# Fitting a nanobody to a DUF4367 domain

The surface we are covering belongs to a DUF4367 domain-containing protein. It is a set of beta strands and their adjoining loops, where hydrophobic side chains lie among acidic and basic ones, and some backbone groups are open to hydrogen bonding. Our binder is a nanobody.

The target sequence: MILLFVVGCSNGQTLTKYNHDQLSEDLKKEGIDPKLPTRFPMAVKDAKIQMPPHKSAIYSVMFNGGDGEVFDLRIHSGDVTFEGDFEKEEVKINGKDGFYTEDKAGLDVNWKDGDYFYILSYQTIGLDTEVTKETMIEIAESFR

The starting nanobody: EVQLVESGGGLVQAGGSLRLSCVASGIISEDSLMAWYRQPPGNERDWVATIFRYVLNYADSVKGRFTVSRDNAKNTLYLQMNSLEPEDTATYYCWDESLKIWGQGTLVTVSS

Predicted complex (target, then binder):
């Protein structure tokens, strides 16, 4: 794909590689094996799994950058249901249907891949790191 | 200090319906994940349903019968339970992820 040779050109930033091997191993111990991101617009300092109080269909991972960037990944096992009508923009994530929303809570990109439904979120906090809709889609498309 | 208070439990015949409420005594973030769990007599607490923003999830055992919803203006989480079965007998608890707090529970008993 021509776009793979021009990484980050749409928003003027270069995405940083993230090695998710330890996170993948930790999630497998919890009984799930989702795809995980391999690129971010910043270096990831740590990735923390937030466990539900009892086993459920939802897991959360917080990716923290060195300058205060926080990406929240929600991983839903199985199918999800959506509440009511809400404003969303249809997008493609590696050719698969997804959607993007932007509101006061931040930026979300949502998509299903295999047995999991993913929500990647970023709250706007005024850092130098630029995060746009296109950034969110590129991160989502880096999932392996 | 925010507290969660469940209500709406009781005795109901199989096939009946109940609506549980969980009222927060203070402000709960609209972005907080909230969930219903249940503890059958003599068993561990099991997940029932979760709401996070516009996304809902249900345990397989309750899909199609239970509906979770929230009314942010009333600081209330609901669980509509339809087509109840004796296996739904449990104490039902609400949970707020942001504050990491539980309610006290409300007992639901479904008779044959």

Numbering runs sequentially along each chain and follows no antibody scheme. The nanobody's CDR2 loop lies against the strands, while its framework and CDR3 meet the target loop around P53 and H54. All structures and binding effects here are computed, and it would take experiments to confirm them. We compare each variant with the parent, meaning the best design so far.

## CDR2 and CDR1 on the strands and loops

We begin in CDR2 with N to R at position 57, which scores far below the parent. The asparagine rests against target I58 and H76 and hydrogen bonds to H76. Arginine reaches the backbone of target S77 and D79, but gives up I58 and the histidine bond. That lost bond, or the added length and charge, may be the cost.

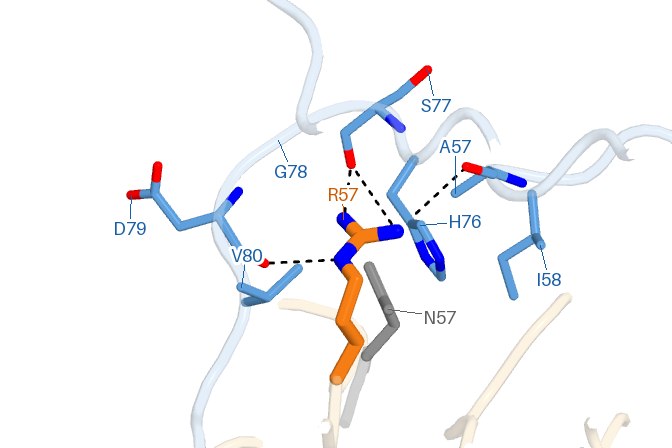
N to R at position 57, with the old side chain gray, the new one orange, and target residues including I58, H76, S77 and D79 blue. Here and below, any dashes link polar atoms that lie close in one sampled model; some don't hold up in repeat predictions, and the text doesn't count them.

In CDR1, D to N at position 31 scores above the parent, and we carry it forward. The aspartate only grazes target A105, whereas asparagine hydrogen bonds to the A105 backbone and to target Q123. An amide can donate hydrogen bonds where a carboxylate cannot, which plausibly helps. Binder R53 also gains a salt bridge to target D103.

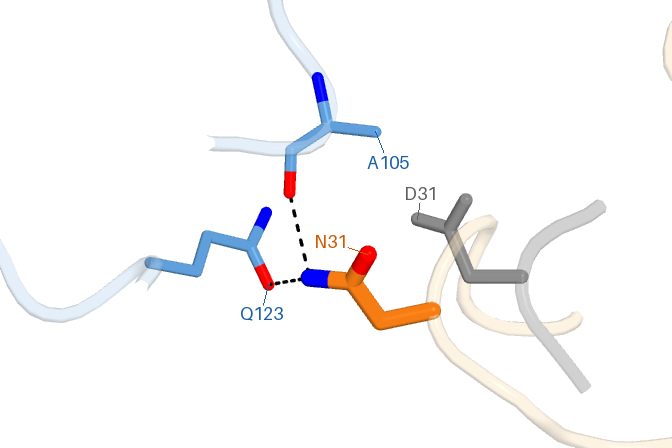
D to N at position 31, beside target A105 and Q123.

Back in CDR2, Y to V at position 54 scores above the parent and is kept. Valine preserves the backbone bond to target E83 and the packing against F86 and F99, while dropping tyrosine's hydrogen bonds to T101, D108 and N110. Perhaps those bonds do not repay the cost of burying polar groups.

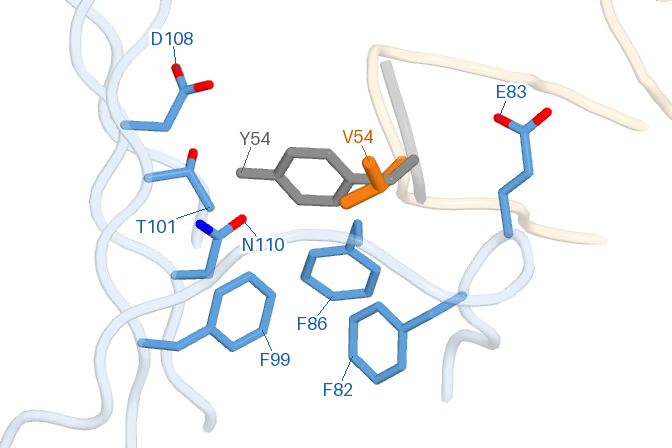
Y to V at position 54, with target E83, F86, F99, T101, D108 and N110.

With L to F at position 56, the variant scores below the parent. The backbone bond to target T81 survives, but where leucine touches T81, F82 and E83, the ring touches only E83. A rigid aromatic group may fit awkwardly here.

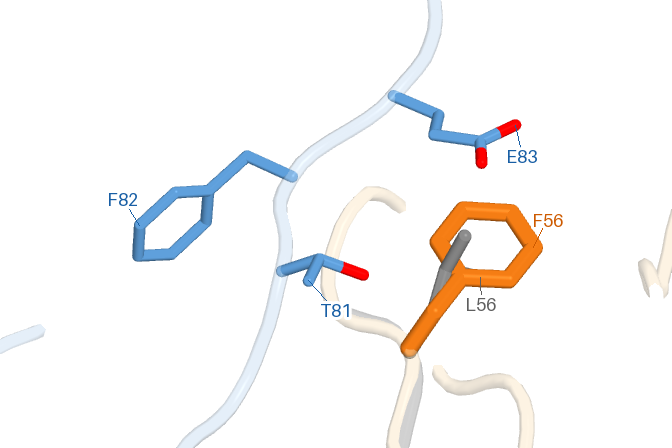
L to F at position 56, along target T81, F82 and E83.

Next comes R to G at position 53, scoring far below the parent. Arginine forms salt bridges with target D103 and D108 and bonds to the A105 backbone. Glycine does none of this, which suggests that the acidic patch needs a positive partner.

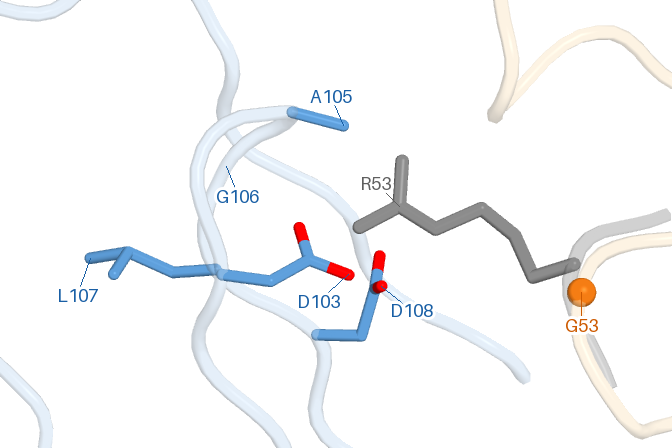
R to G at position 53, facing target D103, A105 and D108.

Now take two changes together, N to G at position 31 and I to Y at position 51. The pair scores about level with the parent, which stays in place. Glycine loses the hydrogen bonds to target A105 and Q123, while tyrosine adds one to target E83. These may offset each other, but we cannot separate them.

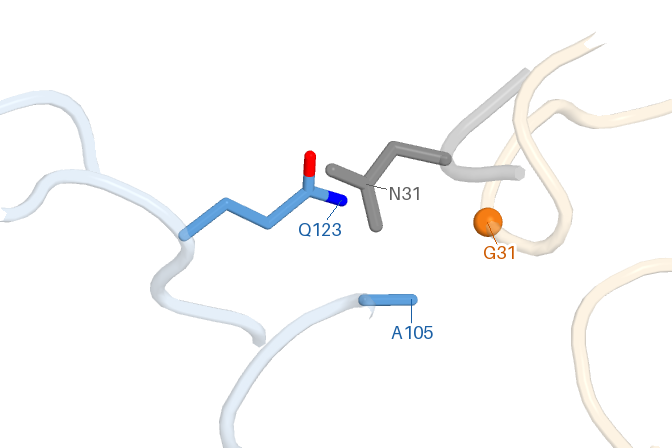
N to G at position 31, near target A105 and Q123.

Changing V to Y at position 55 gives a variant that scores below the parent. Valine sits among target V80, F82, F117 and I119. Tyrosine keeps those neighbours and adds hydrogen bonds to target D108 and N110, yet binder W47 loses target I58 and binder L56 loses target F82. The larger ring probably disturbs the surrounding fit.

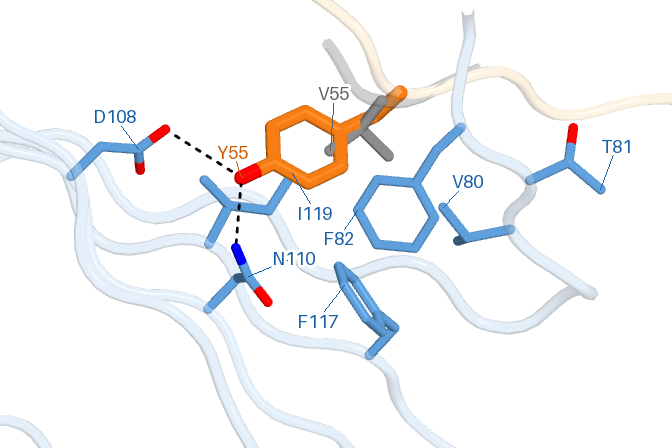
V to Y at position 55, among target V80, F82, D108, N110, F117 and I119.

## Around target I58, H76 and V80

Together, R to K at position 53 and N to Q at position 57 score above the parent, and both go forward. Lysine retains the salt bridge to target D108, though not the links to D103 and A105. Glutamine, one carbon longer than asparagine, keeps the bond to target H76 while reaching V80 and the backbone of S77 and D79. That reach is an appealing explanation, but neither change is tested alone.

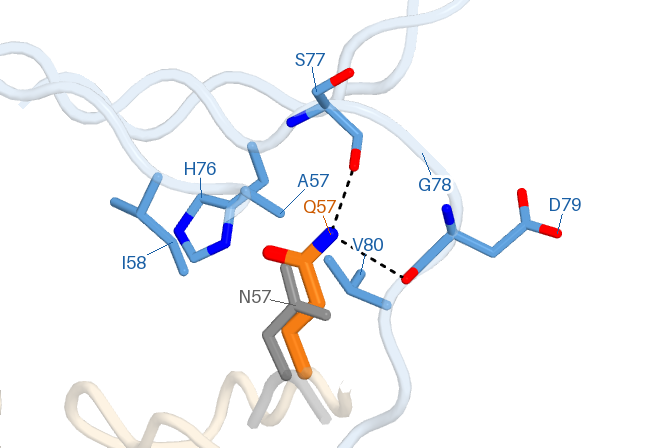
N to Q at position 57, with target H76, S77, D79 and V80.

In CDR1, L to Y at position 33 scores much like the parent and is not kept. Leucine scarcely reaches target I58, and tyrosine settles against it. Meanwhile binder N31 trades its bonds to target A105 and Q123 for one to D72, so gains and losses may balance.

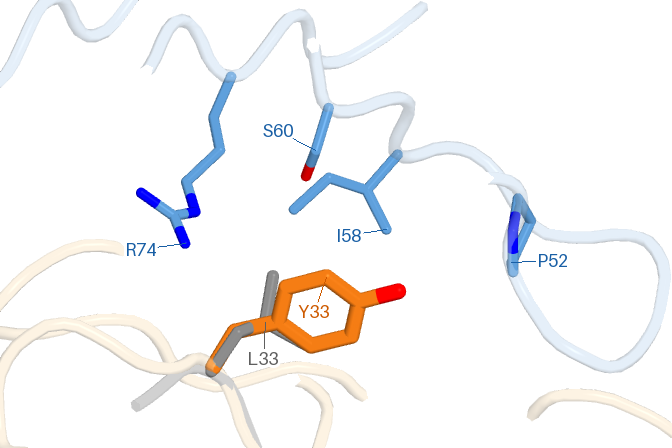
L to Y at position 33, near target I58 and R74.

For Q to Y at position 57, the design scores below the parent. The ring lies against target I58, H76 and V80, but glutamine's hydrogen bonds to H76, S77 and D79 all disappear. Packing alone seems a poor substitute for the amide.

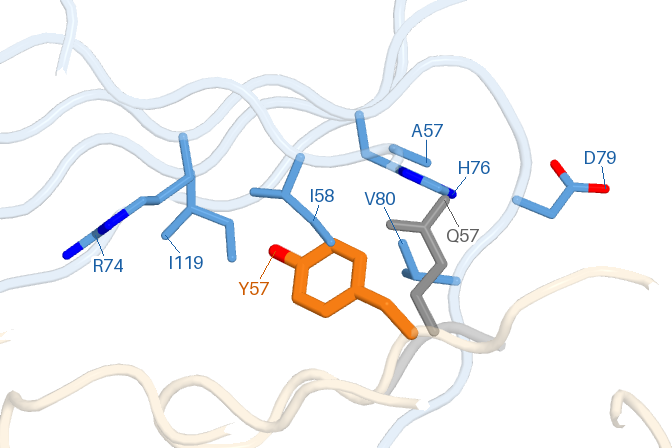
Q to Y at position 57, against target I58, H76 and V80.

What about L to A at position 56? It scores on a par with the parent, and leucine stays. Alanine sheds the packing against target T81, F82 and E83 but retains the backbone bond to T81, while binder K53 gains a salt bridge to target D103. Leucine's packing thus looks dispensable, and phenylalanine's earlier trouble more likely comes from its bulk.

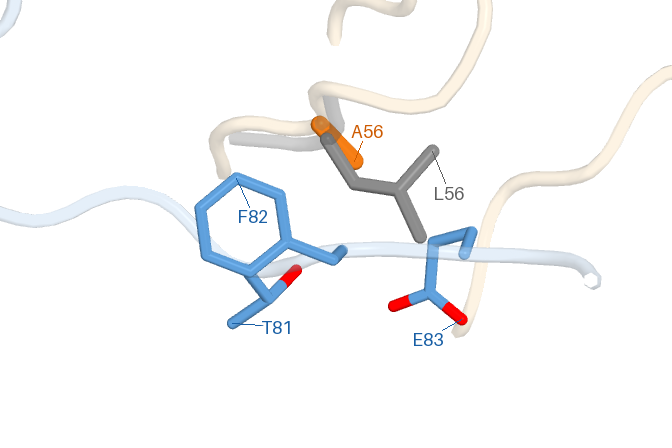
L to A at position 56, along target T81, F82 and E83.

Next door, V to F at position 55 scores below the parent. Phenylalanine keeps valine's hydrophobic partners and adds target N110, but binder V54 loses target F99 and binder L56 loses its packing against target T81 and F82. Both rings tried here cost their neighbours contacts, which points to crowding.

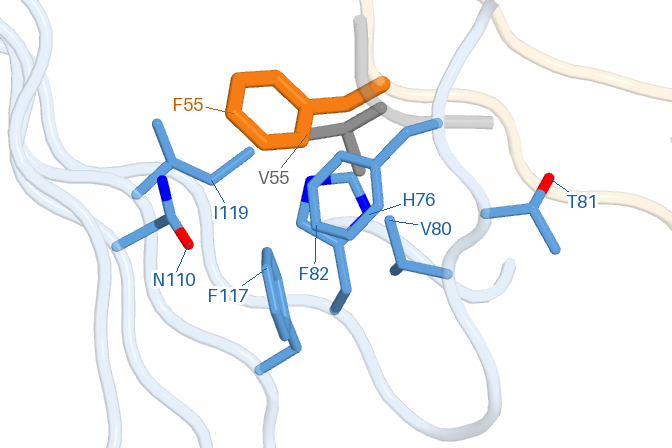
V to F at position 55, among target V80, F82, N110, F117 and I119.

## Beside target R74 and I119

Moving along CDR2, R replaces F at position 52 and scores about even with the parent. Phenylalanine rests on target R74 and I119. Arginine gains a salt bridge to target D108 and a hydrogen bond to S121, but leaves I119 and brings its positive charge close to R74. The effects may cancel.

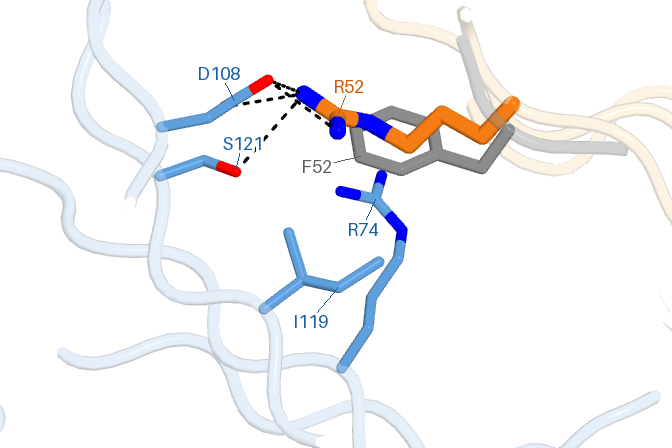
F to R at position 52, with target R74, D108, I119 and S121.

The change from F to L at position 52 also scores level with the parent. Leucine covers the same target residues, R74 and I119, so an aromatic ring appears unnecessary.

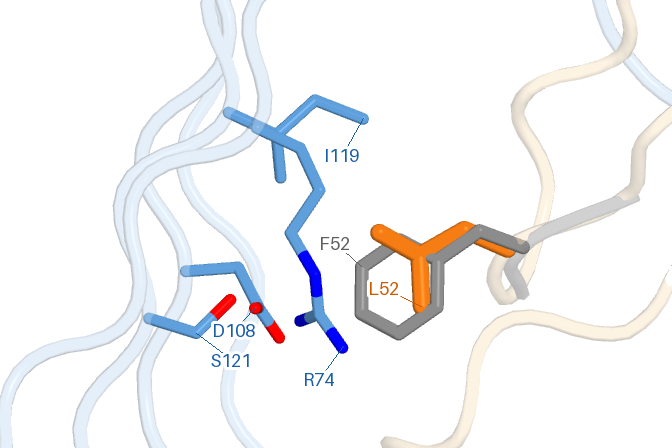
F to L at position 52, beside target R74 and I119.

With F to Y at position 52, the variant again scores about the same. Tyrosine preserves the packing and adds a hydrogen bond to target S121, with no evident benefit. This position looks tolerant, and the parent retains F52.

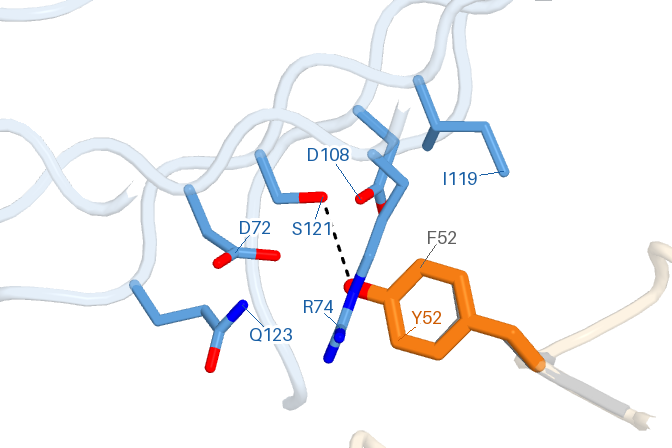
F to Y at position 52, near target R74, I119 and S121.

## Target T81 to E83 and the neighbouring patches

Combining K to Y at position 53 with L to I at position 56 scores below the parent. Tyrosine forfeits the salt bridge to target D108. Isoleucine holds the backbone bond to target T81, but its side chain meets only E83. Binder N31 loses its hydrogen bonds too. The missing charge is a likely contributor, given the glycine result, though either change could matter.

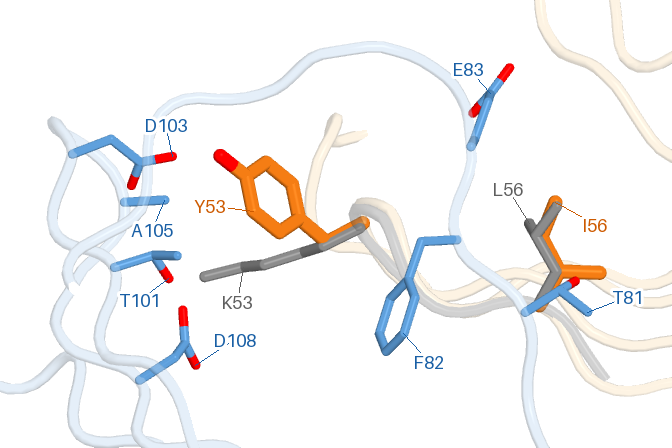
K to Y at position 53 and L to I at position 56, with target T81, E83, D103 and D108.

The pairing of L to V at position 56 and Q to Y at position 57 scores far below the parent. Valine keeps backbone bonding to target T81 without leucine's packing, and tyrosine again drops the bonds to target H76, S77 and D79. The fall exceeds that for tyrosine alone, so valine seems to add a cost in this setting.

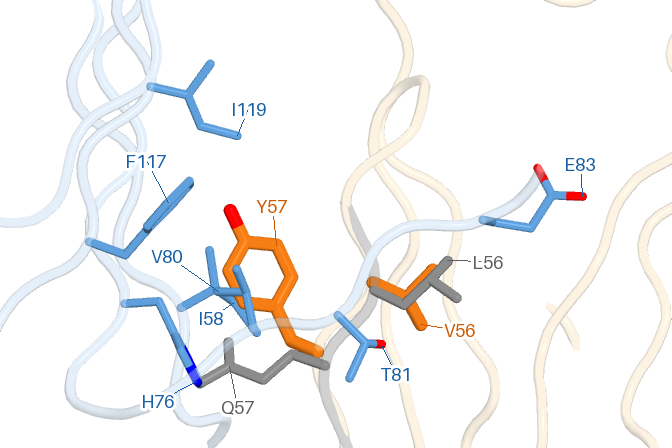
L to V at position 56 and Q to Y at position 57, with target I58, H76, V80 and T81.

A variant with F to Y at position 52 and L to A at position 56 scores roughly level with the parent and is not adopted. Tyrosine adds hydrogen bonds to target D108 and S121, while alanine keeps just the backbone bond to target T81. Each change is neutral alone, and they remain so together.

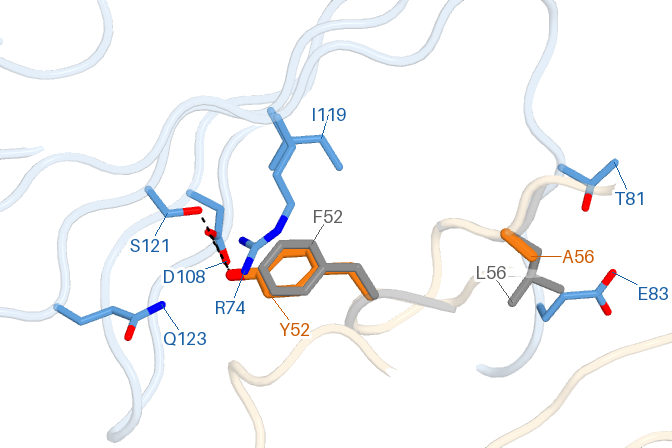
F to Y at position 52 and L to A at position 56, with target R74, T81, D108 and S121.

## The whole interface

The best design carries D to N at position 31, R to K at position 53, Y to V at position 54 and N to Q at position 57. It scores far above the starting nanobody, and its interface is predicted with confidence.

Its sequence: EVQLVESGGGLVQAGGSLRLSCVASGIISENSLMAWYRQPPGNERDWVATIFKVVLQYADSVKGRFTVSRDNAKNTLYLQMNSLEPEDTATYYCWDESLKIWGQGTLVTVSS

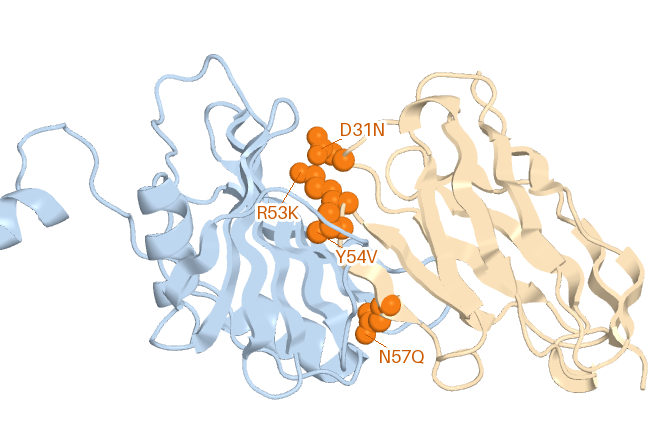
The final complex, with the target pale blue, the binder pale orange, and side chains that differ from the start as orange spheres.

So what does this target want? The predictions favor a CDR2 whose backbone pairs with target E83 and T81 through binder positions 54 and 56. They favor compact hydrophobic side chains at 54 and 55, here valines, against target F86 and F99 and the cluster of V80, F82, F117 and I119. They also favor a positive residue at binder position 53 facing target D108, an amide at 57 that bonds to target H76, and asparagine over aspartate at 31.

Around this core, binder Y37, R45, W47, T50, W95 and W102 cover the target from P53 to I58, and binder E97 pairs with target R74. No variant changes these residues, so their preferences remain untested.

The predictions leave room at binder position 52 and accept leucine or alanine at 56. They disfavor the aromatic rings tried at positions 54 through 57, arginine at 57, and loss of the positive charge at 53. On this surface, an extra hydrogen bond seems to help only when the side chain that brings it also fits.